Minibinder variants against Sigma-70 region 2 from Paenibacillus

Our target was Sigma-70 region 2 from Paenibacillus, part of a factor that helps bacterial RNA polymerase recognize promoters. The site was a helical surface with both nonpolar and charged side chains.

Here is the target sequence: MNGTTALHDTVSLLRGVEHYCFQVAYYLLGNDLDAAEAGKHALLALARDRRFLNGGEDERKRLAKSAAIACAMKRAGAETATQKSG

And here is the 92-residue starting minibinder: SLYEELEKIKEEILAENDLDKIKILIIVLIAVVFFAYLREVREIIKKNPGMSGEEKAELKAKLHKKYRKISDRFMKEIFKKLEEKFKRLASQ

This is the structural model for those sequences.
Amino acid sequence: MNGTTALHDTVSLLRGVEHYCFQVAYYLLGNDLDAAEAGKHALLALARDRRFLNGGEDERKRLAKSAAIACAMKRAGAETATQKSG
Amino acid sequence: SLYEELEKIKEEILAENDLDKIKILIIVLIAVVFFAYLREVREIIKKNPGMSGEEKAELKAKLHKKYRKISDRFMKEIFKKLEEKFKRLASQ
């Protein structure tokens, strides 16, 4: 019974930071496609992070920024590694 | 189209029983809508290169609201049907 309520609350929190995550990722990556992918992965990471789910608004924004940076850097690094051997 | 892609994701969500996988699919749906929003913002700005920063902000706010209504509609139906589904499963 409480599974859908917890899911709803999680989704609401993630929607509250989706724009911020995409903005951060876009700033770092410079294009929509990469930024969208990095932002998606950031939201997925936040969905599993108890600090994000249980934290206050300031902590959630800090964690969202950190997740977006990490996912953007990982995407940029993965693209570089792929081209290295090419 | 956007609506066709969202309908497909919605069907996948409703067929799934694993809450963690459902979370992932909902995040994918949110991202698809947000990407559509970003694309429209960029297309309009590209067609109107003289837009001020304030005009861009107003555009972004308007379009964000438009696309938020689309995702809200899908979320409302999804959560309604998931709630019904899990209520049935809990009674088994």
């Amino acid at each position: 019974m409480n599974g859908t309520t917890a899911l709803h609350d999680t989704v609401s929190l993630l929607r509250g930071v989706e724009h911020y995550c995409f903005q951060v990722a876009y700033y770092l990556l410079g294009n929509d496609l990469d930024a969208a992918e990095a932002g998606k992965h950031a939201l997925l990471a936040l969905a599993r992070d108890r600090r994000f789910l249980n934290g206050g608004e300031d902590e959630r924004k800090r964690l969202a920024k950190s997740a977006a940076i990490a996912c953007a850097m990982k995407r940029a690094g993965a693209e570089t590694a792929t081209q290295k051997s090419g | 189209s956007l609506y066709e892609e969202l309908e497909k994701i919605k069907e996948e969500i409703l067929a799934e029983n694993d809450l963690d996988k459902i979370k992932i699919l909902i995040i994918v749906l949110i991202a698809v809508v947000f990407f559509a929003y970003l694309r429209e913002v960029r297309e309009i700005i590209k067609k109107n290169p003289g837009m001020s920063g304030e005009e861009k902000a107003e555009l972004k706010a308007k379009l964000h609201k438009k696309y938020r209504k689309i995702s809200d509609r899908f979320m409302k139906e999804i959560f309604k049907k998931l709630e019904e589904k899990f209520k049935r499963l809990a009674s088994q």

None of these binders was made or assayed, so every structure and outcome is a prediction.

At the start, binder helix 2 lay along the site, from target G3 and L7 at one end to Y26 and D32 at the other. Helix 3 ran past target T4, L7, H8 and R15. Each step was built on and compared with the best design so far, which I'll call the reference. Replacements always refer to the binder.

Step 1. According to the prediction, the I27Y variant bound far worse than the reference. The isoleucine had nestled against target L14, L43 and L44, whereas the variant could not be placed reliably. A large ring with a polar tip probably fitted badly among those leucines. The starting design stayed.

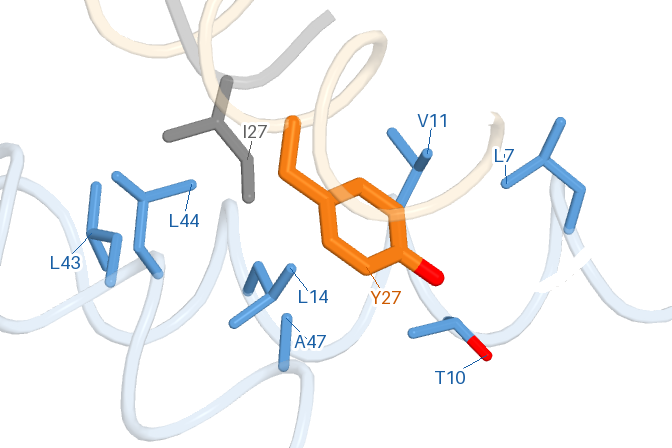
I27Y near target L14, L43 and L44, with the old side chain gray, the new one orange and target residues blue. These views use one predicted model apiece and draw its polar contacts as dashes; the discussion ignores those that don't recur across predictions.

Step 2. R42H+L82H+E83H made predicted binding far weaker. Binder R42 had formed a hydrogen bond to target Y26 and a salt bridge to D32, while the other two positions only grazed the target. No dependable binding geometry emerged. Losing the arginine's reach and charge may have mattered, but it was not tested alone. All three were dropped.

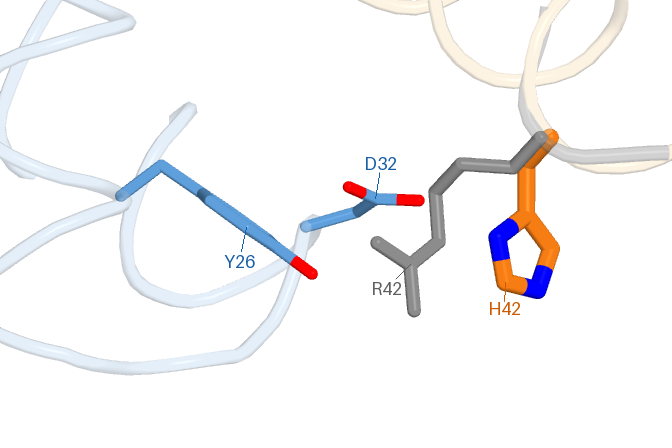
R42H beside target Y26 and D32, with the variant overlaid on the earlier design's pose.

Step 3. In the model, I30L rendered the binder far stickier toward the target. Both side chains rested against target R15 from helix 2, so the contacts did not explain the gain. Leucine branches farther from the backbone and generally suits helices better, which may have helped in this setting. This variant became the reference.

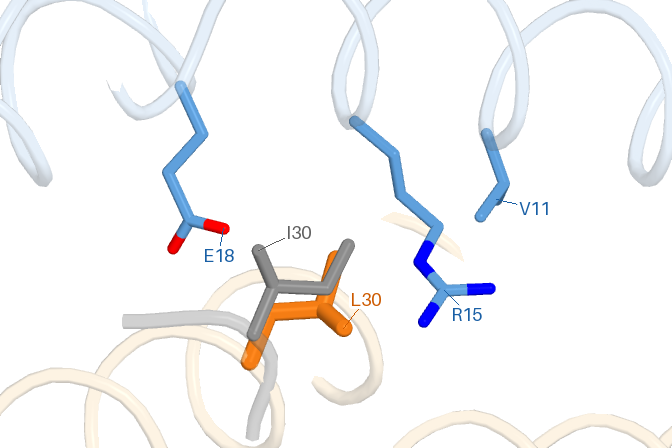
I30L with target V11, R15 and E18.

Step 4. Carrying A31Y, the binder was predicted to bind less readily. The alanine on helix 2 had touched target K40. Tyrosine kept that contact, reached target A36 and hydrogen-bonded to E37. Perhaps accommodating the ring cost more than those additions returned. Alanine stayed.

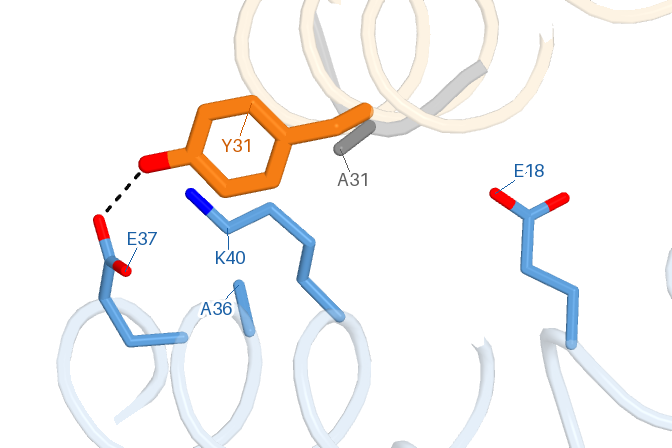
A31Y with target A36, E37 and K40.

Step 5. With F35H in place, the modelled binder plausibly bound better. On helix 2, phenylalanine had lain against target L33, A36 and E37. Histidine kept the latter two and added a hydrogen bond to E37, suggesting that this acidic neighborhood welcomed a polar partner able to reach it. The reference now held I30L+F35H.

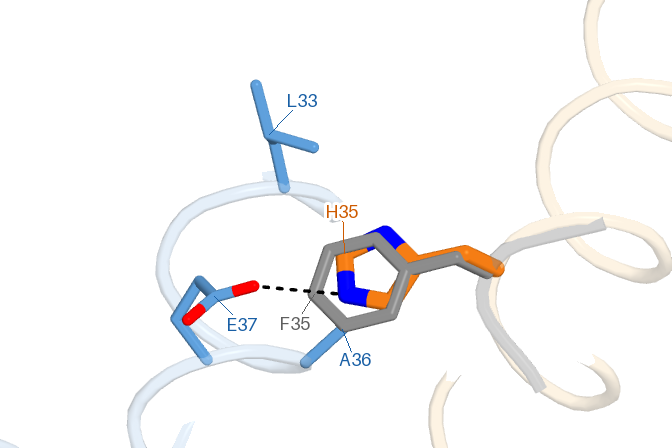
F35H with target L33, A36 and E37.

Step 6. The R68Y variant was predicted to bind much like the reference. Binder R68, on helix 3, had leaned on target R15 despite their like charges. Tyrosine kept the contact, removed the charge and formed a backbone hydrogen bond with that residue. The apparently tidier chemistry brought no clear benefit, and arginine remained.

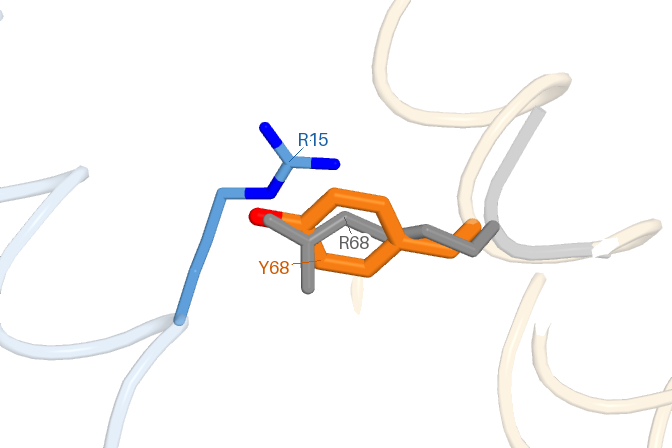
R68Y beside target R15.

Step 7. L30V+D72Y+F79R made computed binding far weaker. Binder L30 had touched target R15, binder D72 had paired with that arginine's charge, and binder F79 had covered target L7, H8 and V11. The variant found no trustworthy placement. Removing a salt bridge or putting charge on a largely nonpolar patch could each have hurt, as could the shorter valine. None was kept.

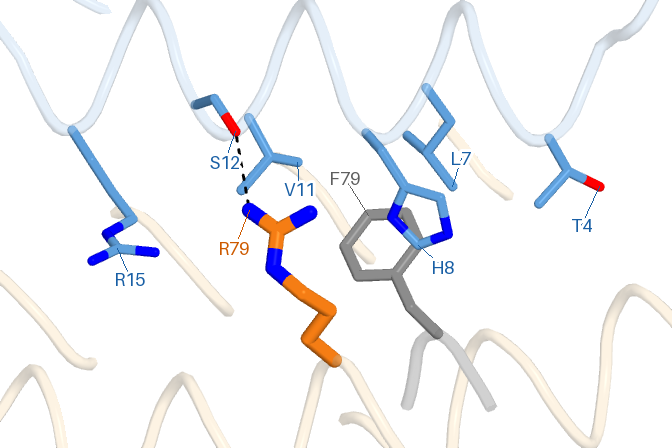
F79R with target L7, H8, V11 and R15.

Step 8. In the calculation, K23W+H35L+E83Y left the binder far less sticky. Tryptophan on helix 2 reached target L44 but lost lysine's hydrogen bond to the backbone of target A47. Leucine gave up the bond to target E37, and position 83 still only brushed target T4. Neighboring contacts shifted too, with binder I24 leaving target L44 and binder I27 leaving target L14. No single cause could be isolated, and the reference stood.

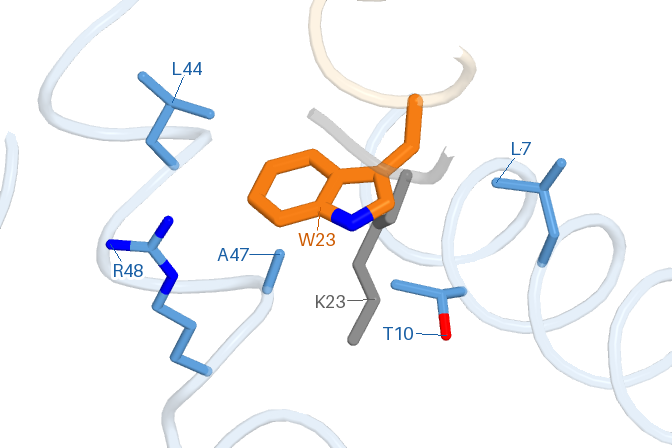
K23W with target L7, L44 and A47.

Step 9. Given G53S, the binder was expected to bind about as before. Neither glycine nor serine at this helix 3 position made lasting contact with the target, consistent with a neutral result. Glycine was retained.

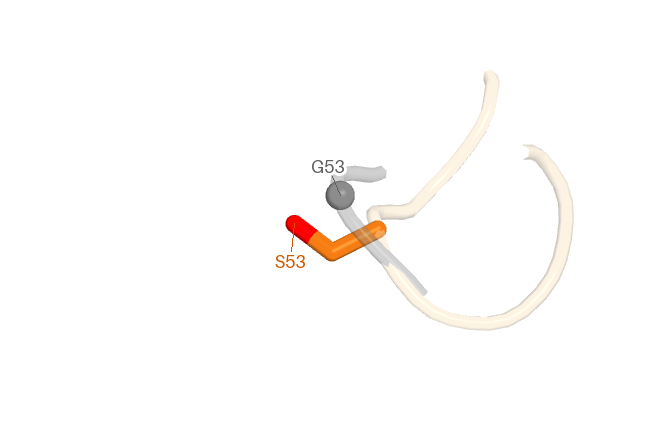
G53S, with no target residue near enough to draw.

Step 10. With F86L in place, the modelled binder plausibly bound worse. Both residues touched target T4 from helix 3, but binder K23 lost its contact and backbone hydrogen bond with target A47. The larger ring may have helped seat this end of the binder. Phenylalanine stayed.

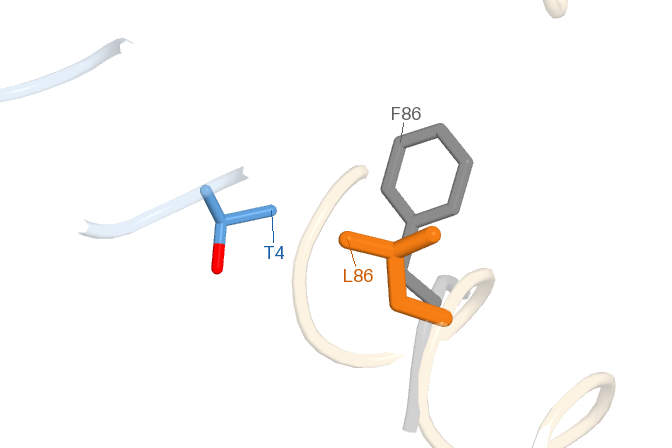
F86L beside target T4.

Step 11. According to the prediction, the K23S variant bound about as well as the reference. Lysine had touched target L7 and bonded to the backbone of A47, while serine merely skimmed L7. That bond thus seemed dispensable, which cautions us against blaming its loss for steps 8 and 10. The reference was unchanged.

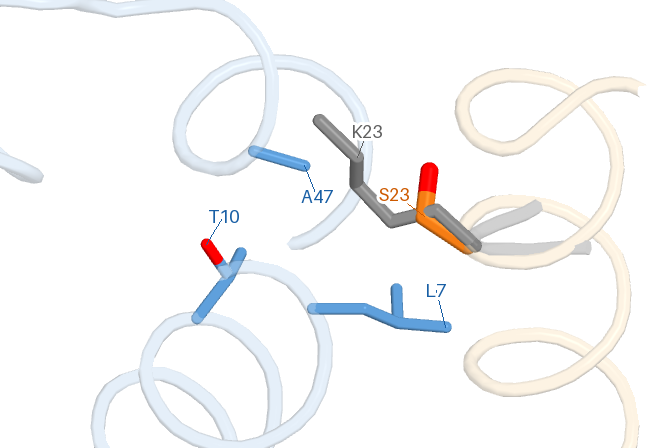
K23S with target L7, T10 and A47.

Step 12. H35S made predicted binding weaker. Serine lost histidine's hydrogen bond to target E37 and scarcely reached D32, L33 and A36. Elsewhere, binder H64 and R68 gained polar contacts, while binder F34 and L38 lost some packing. Polarity without reach was apparently insufficient here, so histidine remained.

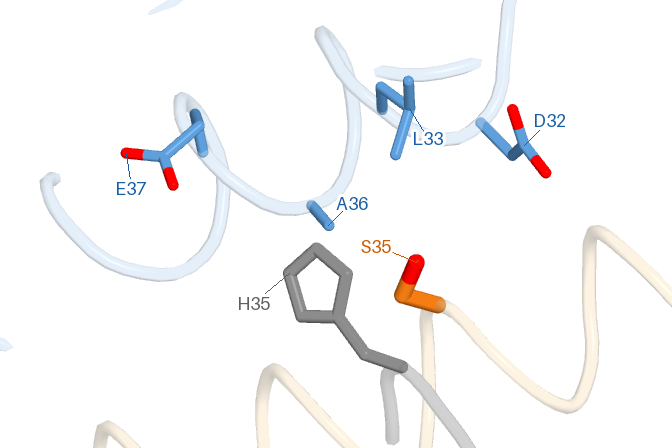
H35S with target D32, L33, A36 and E37.

Step 13. In the model, A31R+L38Q+F86I rendered the binder far less sticky. Alanine had met target K40, leucine target F22 and D32, and phenylalanine target T4. The variant's placement was too uncertain to interpret. Enlarging position 31 and shrinking position 86 echoed steps 4 and 10, and arginine might have repelled target K40, but the effects could not be separated. The set was discarded.

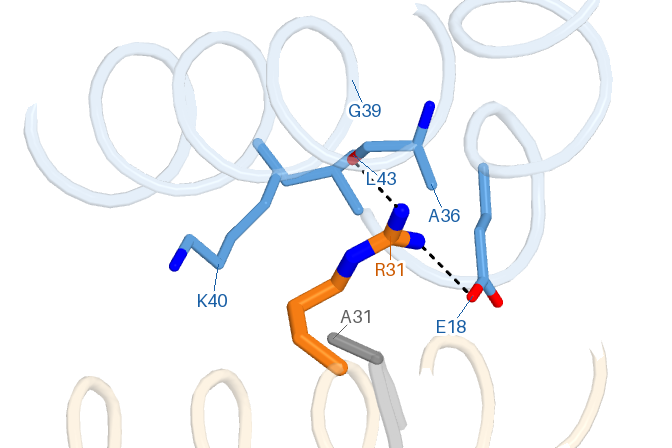
A31R with target E18, A36, K40 and L43.

Step 14. Carrying L30I+F34A+H35R, the binder was predicted to bind more readily. Arginine traded the hydrogen bond to target E37 for a salt bridge with D32, lying along L33 and A36. Where phenylalanine had spanned target E18, H19 and F22, alanine touched only F22. Position 30 moved from target R15 to E18 and F22, while binder A31 gained target F22 and binder Y37 gained target H19. Removing the ring may have let helix 2 settle differently, making isoleucine acceptable despite step 3. The credit belonged to the combination, which became the reference.

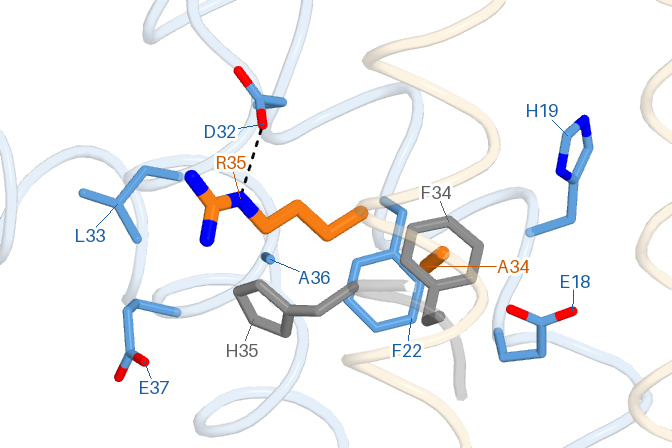
H35R and F34A with target E18, H19, F22, D32, L33 and A36.

Step 15. With L19E in place, the modelled binder plausibly bound about the same. Leucine, early in helix 2, had touched target G3, and glutamate touched target L7 instead. This edge of the interface seemed to tolerate a charge without profiting from it. Leucine was kept.

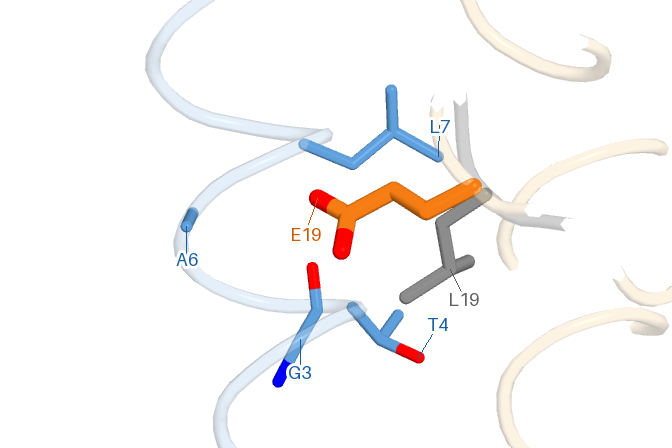
L19E with target G3, T4, A6 and L7.

Step 16. The R39Y+H64L+S71K variant was predicted to bind far worse than the reference. Tyrosine on helix 2 lost arginine's salt bridge to target D32, while leucine on helix 3 still touched target H19. Lysine replaced serine's hydrogen bond to target R15 with a nearby like charge, although it also paired with target E18. Binder R68 lost its hold on target R15 as well. Disturbed polar pairing was a likely cause, though no replacement was isolated. None was carried forward.

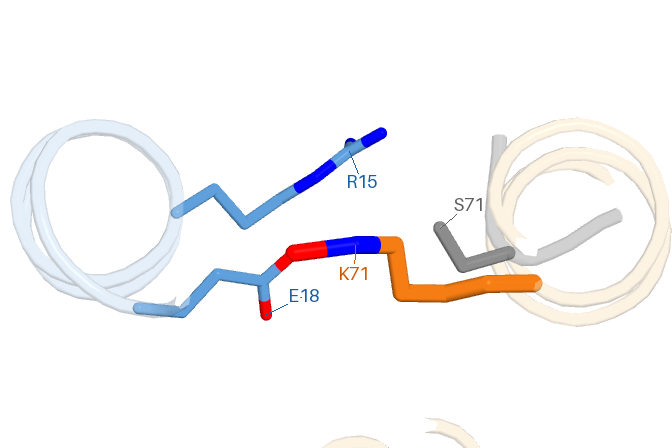
S71K with target R15 and E18.

Step 17. K8E+Y37F+H64Y made no appreciable difference to computed binding. Position 8, on helix 1, had no persistent target contact either way. Phenylalanine at 37 preserved the contact with target H19, and tyrosine at 64 also touched it while adding a hydrogen bond to target E18. The extra bond came with no net advantage for the set, and the reference stood.

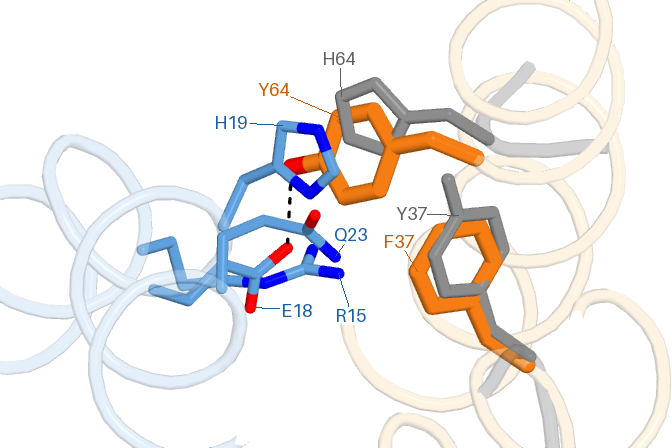
H64Y and Y37F with target R15, E18, H19 and Q23.

The best design overall was therefore the one from step 14, predicted to bind far better than the start. Because position 30 had returned to isoleucine, its net change was just F34A+F35R.

Here is its sequence: SLYEELEKIKEEILAENDLDKIKILIIVLIAVVARAYLREVREIIKKNPGMSGEEKAELKAKLHKKYRKISDRFMKEIFKKLEEKFKRLASQ

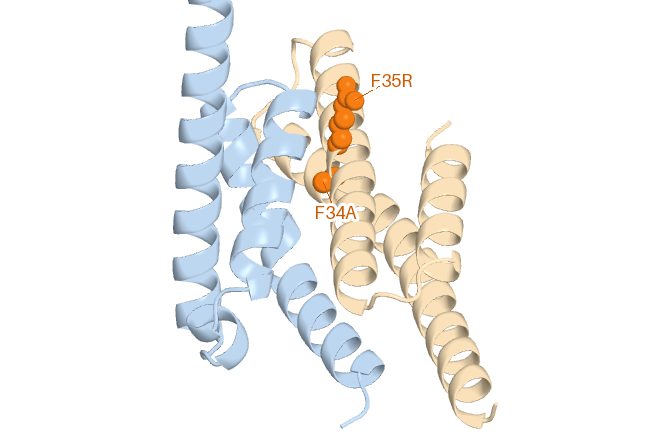
The whole final complex, with the target pale blue, the binder pale orange and side chains that differ from the start as orange spheres.

So what did this target want from a binder? The predictions favored a nonpolar center, with binder I27 against target L14, L43 and L44, and binder I26 and F79 over target L7 and V11. They preferred phenylalanine to leucine at binder position 86, beside target T4. Around target F22, the best design used small alanines at 31 and 34. Position 30 took a branched nonpolar residue: leucine was strongly favored alongside binder F34 and F35, while isoleucine served alongside A34 and R35.

Around that center, the predictions favored complementary polar partners. Binder position 35 did best with histidine or arginine reaching a target carboxylate. In the best design, binder R39 also paired with target D32, and binder S71 and D72 engaged target R15. Binder positions 19, 23, 53 and 68 tolerated the single replacements tried. The predictions argued against tyrosine at 27 or 31 and a short serine at 35. Less certainly, since the evidence came from combinations, they also disfavored positive charge at 31, 71 or 79 and the removal of salt bridges to target R15 and D32.